User: The target is aralkylamine N-acetyltransferase from Panagrolaimidae: MADGEPFGEGLVIRKATDDDFQDILDFICEDFMINEPLTDALNGKRHEMEQLFIDLVKQGLSEPHLTYLVRSTNSNKVAALRLTGVLDRPHEPEELPHYESYTADVIAKLLSTLEHKTWDILPPNVSRLATWIIISVGKDFTRRGIAQKLVEYKLDEIKRAGCSGIVTEATASNSQKLFSKLGYTVLYEILHSDWKDKNDQVIFKCNDSTDRAQLNYISL

The starting nanobody is: QVQLVESGGGLVQAGGSLRLSCVVSGSDISRYDPGWYRQAPGKQRELVAAILVERSAIYVDSVKGRFTISKDNAKKTVYLQMNSLKPEDTADYFCNLTRGRFGTLNVWGQGTQVTVSS

The predicted pose of the binder on its target:
């Protein structure tokens, strides 16, 4: 039996631990990455993206431990992930990331650019936020309302961690629609048509309807 | 400027042990997430182990229970204790330091070779 609380038919949810690292990384690289519009637009491969996802999973497994994992009770397979981190208002300007792989590098730079706008836009009394690093529902478990249940799960715990709100970088049109429906505010957005490389070429030409990346926010 | 120098590699028989060290200069290590990676000939570099910010270590499944990552902030050194070595552990081993959620500082050593003979 998979450990955790019931989370819909045949599913359990529990807080992720260090022992889940490999399962989380594999889920991100083998399920989430395949359908994520930015990575898909660049035909990104696991070996190109893995270092970026390792860094994100490391943050999501750090204190105050707000990451949750949903598993099938029948197979113990990862069904969904809420990879959750905490952002504190920086005292110094933050640098942009650098990754050896082009694909990881341009994606990380887009996400970091959005994230840095958080503190330019929100008032000074906002000093700590939770962030949805990755919200993902496995291919075999979609269309059951799991994503919404995840982002609404145990928000009191997030408040107790000192977070006054939540921000997230929504890179897919479906997640943008979800957060809009849930009352998130778009603090900032970057149109893909405005995001170009050194040769003035648009970097992200997504295969779905996604045409922008958004910084979404909700107060708690 | 931050620099990393690995040492402790060598030739060892299967079932043996080695301890890798990574000495950091140019900064203290308390601000970083240290990790060890390896690259076998013809293969991609892969994570072996990392220390999470202010918490315990993570390991890939192939080394769990056999390898232990640790650090000594005072000596500015990161360690990898490798026990019960197998021929498939043969690789160049690299120390890595990162900072920030997107790896805004990502520094690598030059590597140390580990060869495990049967």
């Amino acid at each position: 039996m998979a450990d955790g609380e019931p989370f819909g038919e045949g599913l359990v949810i529990r807080k992720a631990t260090d022992d889940d690292f490999q399962d989380i990384l594999d889920f991100i690289c083998e399920d989430f990455m395949i359908n994520e519009p930015l990575t898909d637009a660049l035909n990104g491969k696991r070996h190109e993206m893995e270092q970026l996802f390792i860094d994100l999973v490391k943050q999501g497994l750090s204190e105050p431990h707000l990451t949750y994992l949903v598993r099938s009770t029948n197979s113990n397979k990862v069904a969904a992930l809420r990879l959750t981190g905490v952002l504190d208002r920086p005292h110094e300007p933050e640098e942009l990331p650098h990754y050896e792989s082009y694909t990881a590098d341009v994606i990380a730079k887009l996400l970091s650019t959005l994230e840095h706008k958080t503190w330019d836009i929100l008032p000074p009394n906002v000093s700590r936020l939770a962030t949805w690093i990755i919200i993902s529902v496995g291919k075999d478990f979609t269309r059951r309302g799991i994503a919404q249940k995840l982002v609404e799960y145990k928000l009191d715990e997030i408040k107790r961690a000192g977070c006054s709100g939540i921000v997230t970088e929504a890179t897919a049109s479906n997640s943008q629609k979800l957060f809009s429906k849930l009352g998130y505010t778009v603090l900032y957005e970057i149109l893909h048509s405005d995001w170009k490389d050194k040769n003035d070429q648009v970097i992200f030409k997504c295969n779905d309807s996604t045409d922008r990346a958004q910084l979404n926010y909700i107060s708690l | 400027q931050v620099q990393l120098v690995e040492s402790g590699g060598g030739l060892v028989q299967a079932g043996g042990s080695l301890r890798l060290s990574c000495v950091v200069s140019g900064s203290d290590i308390s601000r970083y997430d240290p990790g060890w990676y390896r690259q076998a000939p013809g293969k991609q570099r892969e994570l072996v182990a990392a220390i999470l910010v202010e918490r315990s270590a993570i390991y890939v499944d192939s080394v769990k229970g056999r390898f232990t990552i640790s650090k000594d902030n005072a000596k500015k050194t990161v360690y990898l204790q490798m026990n019960s070595l197998k021929p498939e552990d043969t690789a160049d081993y690299f120390c890595n330091l990162t900072r920030g959620r997107f790896g805004t500082l990502n520094v690598w050593g030059q590597g140390t070779q580990v060869t495990v003979s049967s």

Where do they meet?

Advisor: Mostly along the target's helices, including Asp18 to Gln22 and Gln51 to Leu61, and a pocket lined by Leu56, Pro97 and Leu111. Numbering runs sequentially along each chain, not by an antibody scheme. Structures and binding changes alike come from a prediction model's assessment of each variant, not from measurement.

User: What does I58N+F102Y+G103Y do? Binder Ile58 touches target Asp18 and Phe21, Phe102 fills the pocket, and Gly103's backbone hydrogen-bonds to target Tyr99.

Advisor: It underperforms badly in silico, with no reliable binding mode. Added polarity or bulk may be responsible, but the mutations can't be separated.

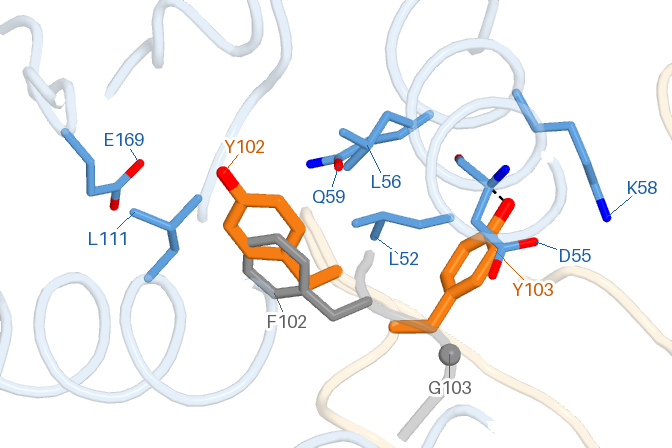
F102Y and G103Y near target Leu56 and Leu111, with old side chains gray, new ones orange and target residues blue. Throughout, dashed lines are the polar contacts of just the one model drawn; a bond that most other predictions lack is treated as absent in the text.

User: And R55H+F102S? Besides the pocket residue, this changes Arg55, which forms a salt bridge with target Asp18.

Advisor: This design also underperforms heavily and cannot be placed with confidence. Losing a charge pair and a buried ring together is plausibly too costly.

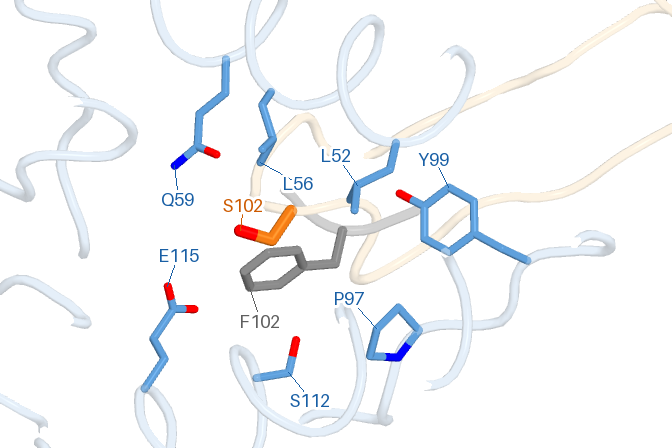
F102S beside target Leu56 and Pro97.

User: How about A57T+F102W? Ala57 only grazes target Asp18, while Phe102 sits in the pocket.

Advisor: It outperforms the start in silico and becomes the working design. Trp102 keeps the pocket contacts and hydrogen-bonds to target Glu115, while Thr57 stays marginal. Binder Glu54 gains contacts with target Ser62 and Glu63, though Arg101 loses its salt bridge to target Glu169. Neither mutation can take sole credit.

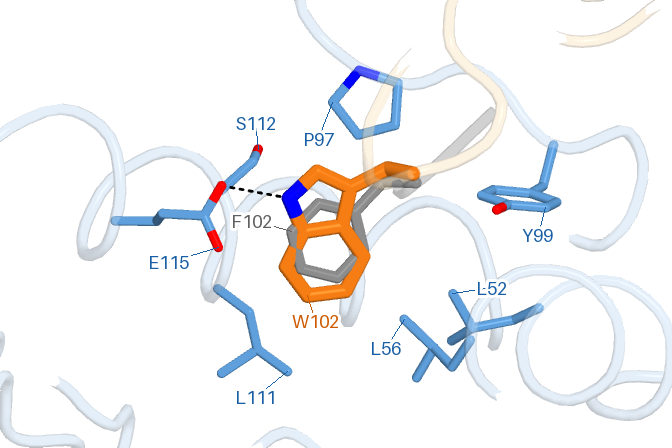
F102W among target Leu56, Leu111 and Glu115.

User: What about I58L alone? In the working design, Ile58 touches target Asp18, Phe21 and Lys58.

Advisor: That underperforms. Leucine keeps the first two contacts but misses target Lys58, as does binder Asp33. Its different branching may fit less well in this background.

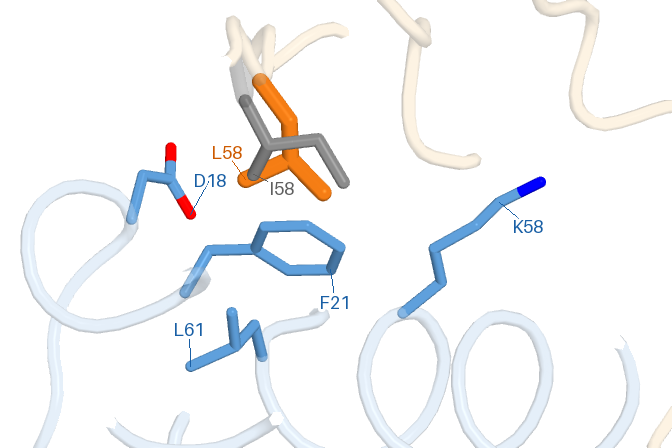
I58L near target Asp18, Phe21 and Lys58.

User: And L52V+I58V, where both original binder residues touch target Lys58?

Advisor: The prediction is a steep drop. Val52 still reaches that lysine, but Val58 doesn't, and binder Glu54 loses target Ser62 and Glu63. Shortening both side chains probably loosens CDR2's fit.

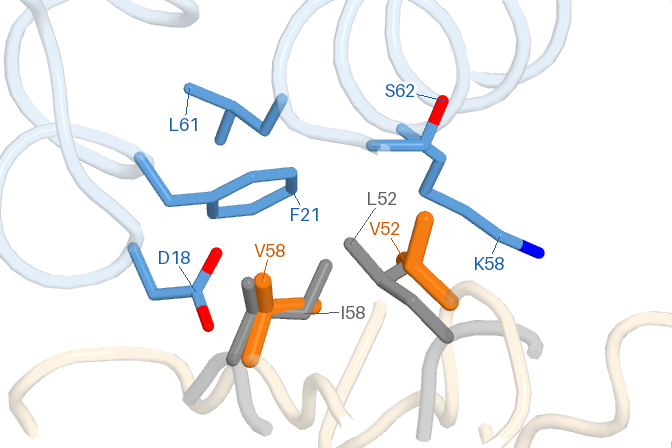
L52V and I58V around target Phe21 and Lys58.

User: What happens with I58L+T104A? Alongside Ile58's patch, this involves Thr104, which rests against target Glu95 and Pro97.

Advisor: The pair underperforms in silico. Leu58 again misses target Lys58, and Ala104 only brushes the loop. The leucine's earlier result could account for the decline.

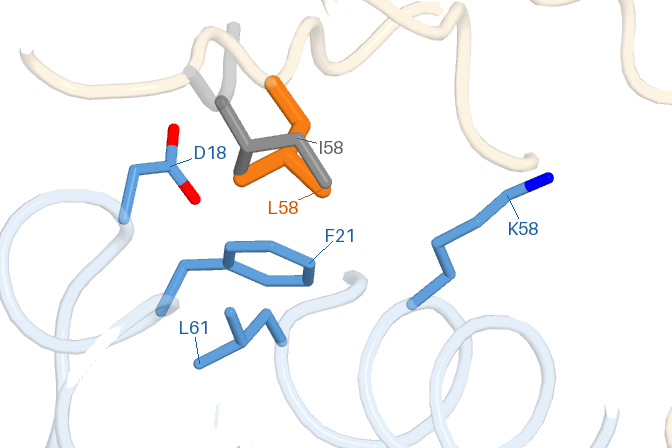
I58L beside target Phe21 and Lys58.

User: What does E54K do? Glu54 touches target Ser62 and Glu63, hydrogen-bonding to the latter's backbone.

Advisor: It underperforms the working design. Lys54 still touches Glu63, but the hydrogen bond and the Ser62 contact disappear. That bond apparently matters more than offering an opposite charge.

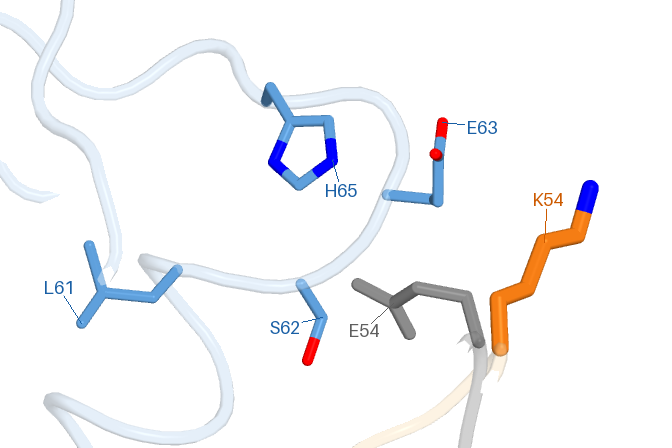
E54K next to target Ser62 and Glu63.

User: And W102F+N106S? Trp102 fills the pocket and bonds to target Glu115, while Asn106 has no lasting contact.

Advisor: The two designs come out about level, so the working design stays. Phe102 keeps the pocket but gives up Glu115, and Ser106 makes no stable contact either. This suggests the tryptophan's extra hydrogen bond is dispensable.

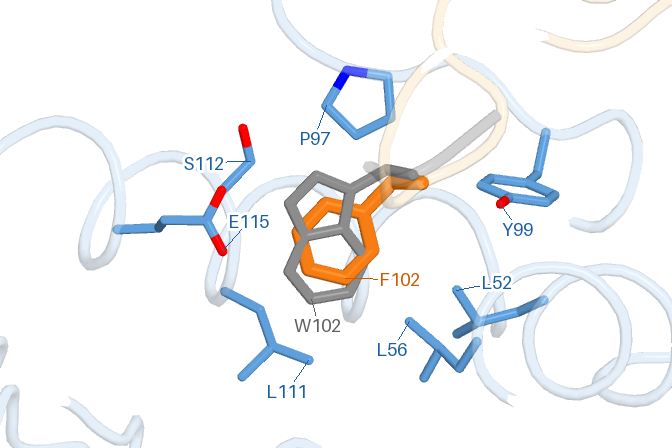
W102F among target Leu56, Leu111 and Glu115.

User: How does R101Y fare? Arg101 lies against target Gln59 and Leu87 and forms a salt bridge with Glu115.

Advisor: In silico, it underperforms. Tyrosine keeps those neighbors and adds target Thr131 and Ile133, but cannot form the salt bridge. Extra packing seems a poor trade for positive charge here.

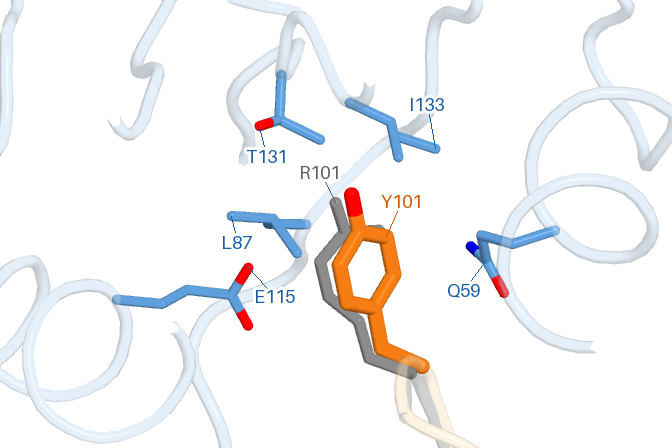
R101Y near target Glu115, Thr131 and Ile133.

User: What about W102V, replacing the ring in the pocket?

Advisor: It underperforms by a wide margin. Valine touches only target Asp55, Leu56 and Tyr99, and neighboring Arg101 loses its packing too. A short side chain likely cannot reach deep enough to anchor CDR3.

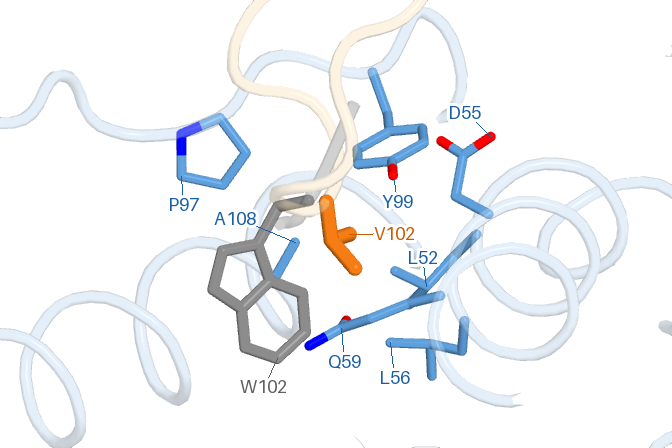
W102V with target Asp55, Leu56 and Tyr99.

User: And T104A by itself, at the contact with target Glu95 and Pro97?

Advisor: Predicted binding is essentially unchanged, and the working design stands. Alanine keeps Glu95 and loses Pro97, so that contact appears to contribute little.

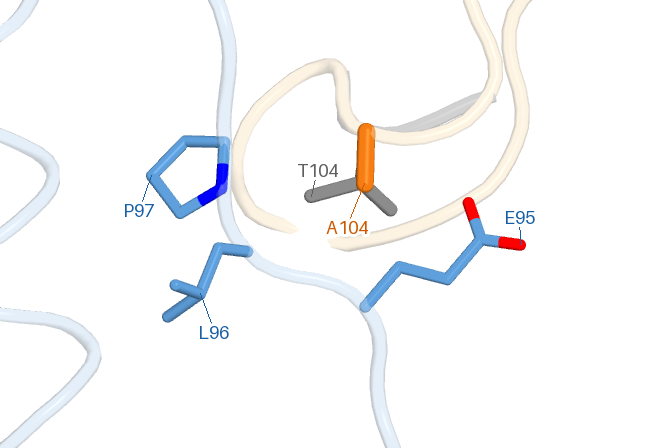
T104A beside target Glu95 and Pro97.

User: What does D33Y+G100V+T104S do? Asp33 touches target Lys58, Gly100 has no regular partner, and Thr104 meets the Glu95 loop.

Advisor: This design underperforms sharply. Tyr33 adds a hydrogen bond to target Ser62, Val100 meets target Gln59, and Ser104 hardly reaches Glu95. Binder Asp61 and Lys64 lose target Gln22 and Asp19, so the added bulk may shift the nanobody.

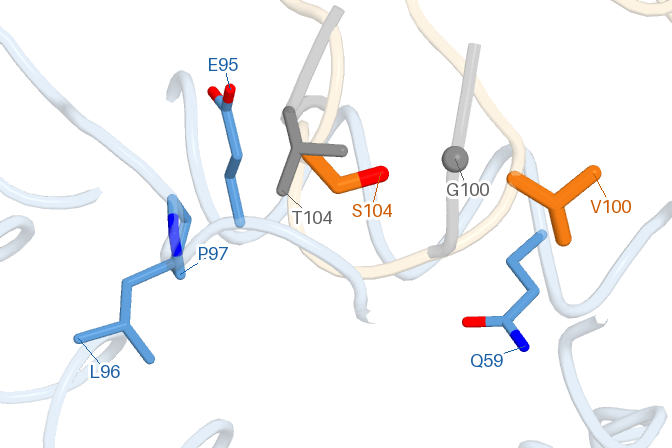
G100V and T104S with target Gln59, Glu95 and Pro97.

User: How about I58L+W102F+T104A, changing the contacts with target Phe21, the pocket and the Glu95 loop together?

Advisor: It underperforms in silico. Phe102 gains target Ala108 but loses target Leu52 and Glu115, Ala104 skims the loop, and Leu58 misses target Lys58. This resembles the earlier Leu58 results.

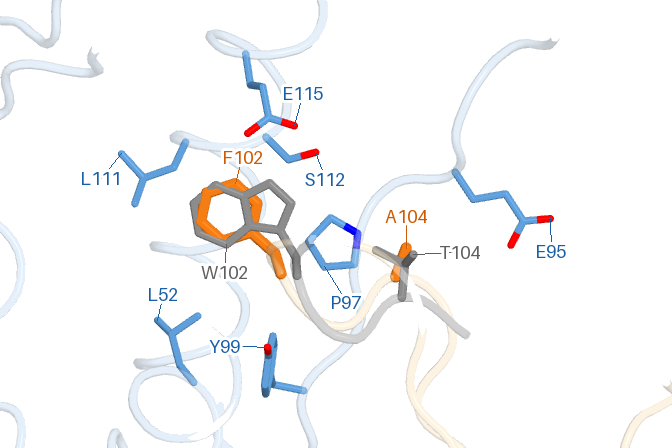
W102F and T104A near target Glu95, Pro97 and Leu111.

User: And L52Y+Y59F+T98P? Binder Leu52 touches target Lys58, Thr98 hydrogen-bonds to it, and Tyr59 grazes target Phe21.

Advisor: It falls far behind, with no trustworthy predicted complex. Proline removes a hydrogen-bonding group and tyrosine could crowd the lysine, but the cause is unresolved.

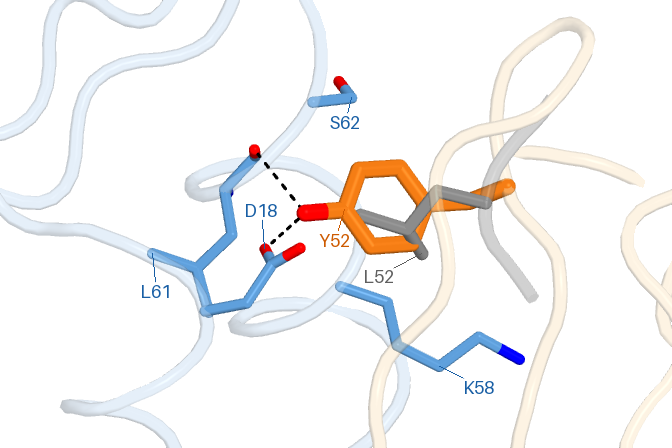
L52Y near target Lys58 and Leu61.

User: What about P34A+I58L+W102F? Pro34 has no consistent target contact, Ile58 lies by target Phe21 and Lys58, and Trp102 occupies the pocket.

Advisor: This combination outperforms the working design in silico and replaces it. Leu58 now reaches target Lys58 and Leu61, Phe102 adds target Ala108, and Arg101 regains its salt bridge with target Glu169. Ala34 stays out of contact. Removing the proline might let the loops settle differently and accommodate leucine, though P34A is never tested alone.

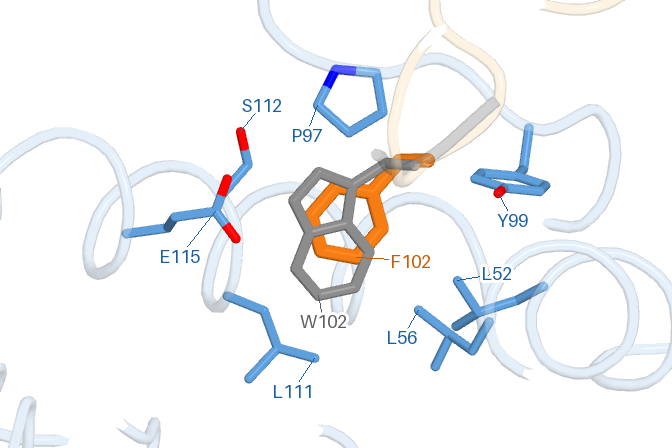
W102F within reach of target Leu56, Pro97 and Leu111.

User: And L58I+R101K+F102Y? Leu58 spans target Phe21 to Leu61, Arg101 pairs with target Glu115 and Glu169, and Phe102 holds the pocket.

Advisor: The design underperforms. Lys101 keeps both salt bridges, but Ile58 loses target Lys58 and Leu61. Tyr102 hydrogen-bonds to Glu169 while losing target Leu52 and Ala108. Reduced hydrophobic packing is a plausible cause, with no single mutation implicated.

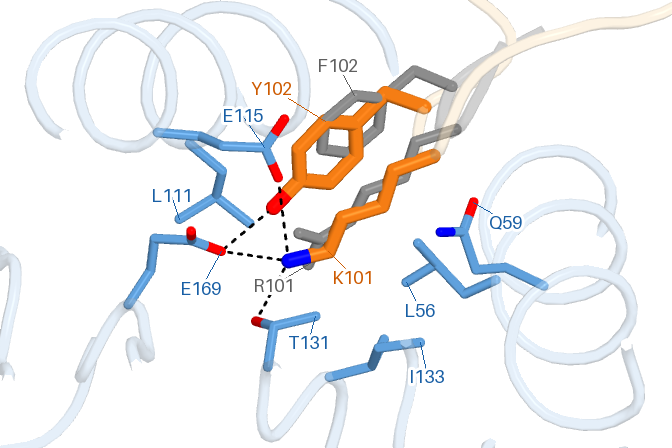
R101K and F102Y near target Leu56, Glu115 and Glu169.

User: What does G103A do? Gly103 makes only faint contact with target Asp55 and Tyr99.

Advisor: It outperforms in silico and is carried forward. The new methyl group rests against Asp55, probably filling a small gap, and alanine may also steady the loop.

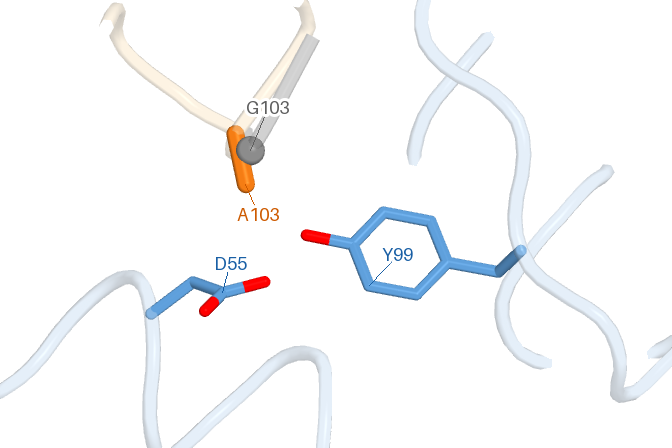
G103A beside target Asp55 and Tyr99.

User: Which design is best overall?

Advisor: The one carrying P34A+A57T+I58L+G103A, with Phe102 restored. It far outperforms the start in silico, and its interface is confidently predicted: QVQLVESGGGLVQAGGSLRLSCVVSGSDISRYDAGWYRQAPGKQRELVAAILVERSTLYVDSVKGRFTISKDNAKKTVYLQMNSLKPEDTADYFCNLTRGRFATLNVWGQGTQVTVSS

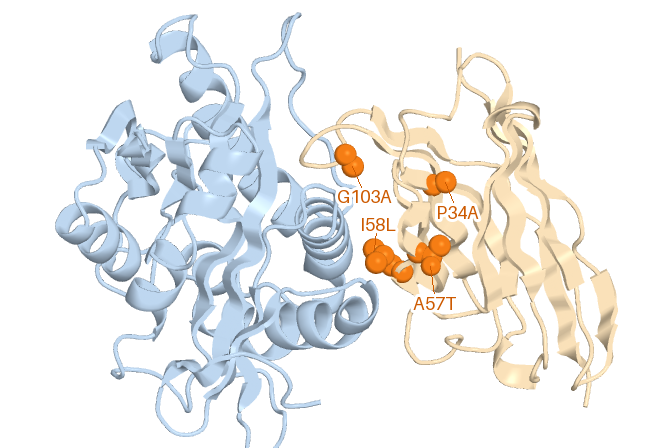
The final complex, with the target pale blue, the binder pale orange and side chains that differ from the start as orange spheres.

User: What does this target want from a binder?

Advisor: The predictions favor a CDR3 anchor: phenylalanine or tryptophan at 102 in the pocket, a positive charge at 101 facing target Glu115 and Glu169, and alanine at 103 against target Asp55. Position 104 tolerates alanine.

In CDR2, they favor Glu54 bonding to the target's backbone and a sizable aliphatic residue at 58 over target Phe21. Leucine there is favored only in designs that also carry Ala34. Binder Asp33, Leu52 and Thr98 surround target Lys58, and every design altering them fares much worse, though always alongside other mutations.

The predictions argue against a small residue at 102, tyrosine in place of the charge at 101, lysine at 54, and shortening 52 and 58 together.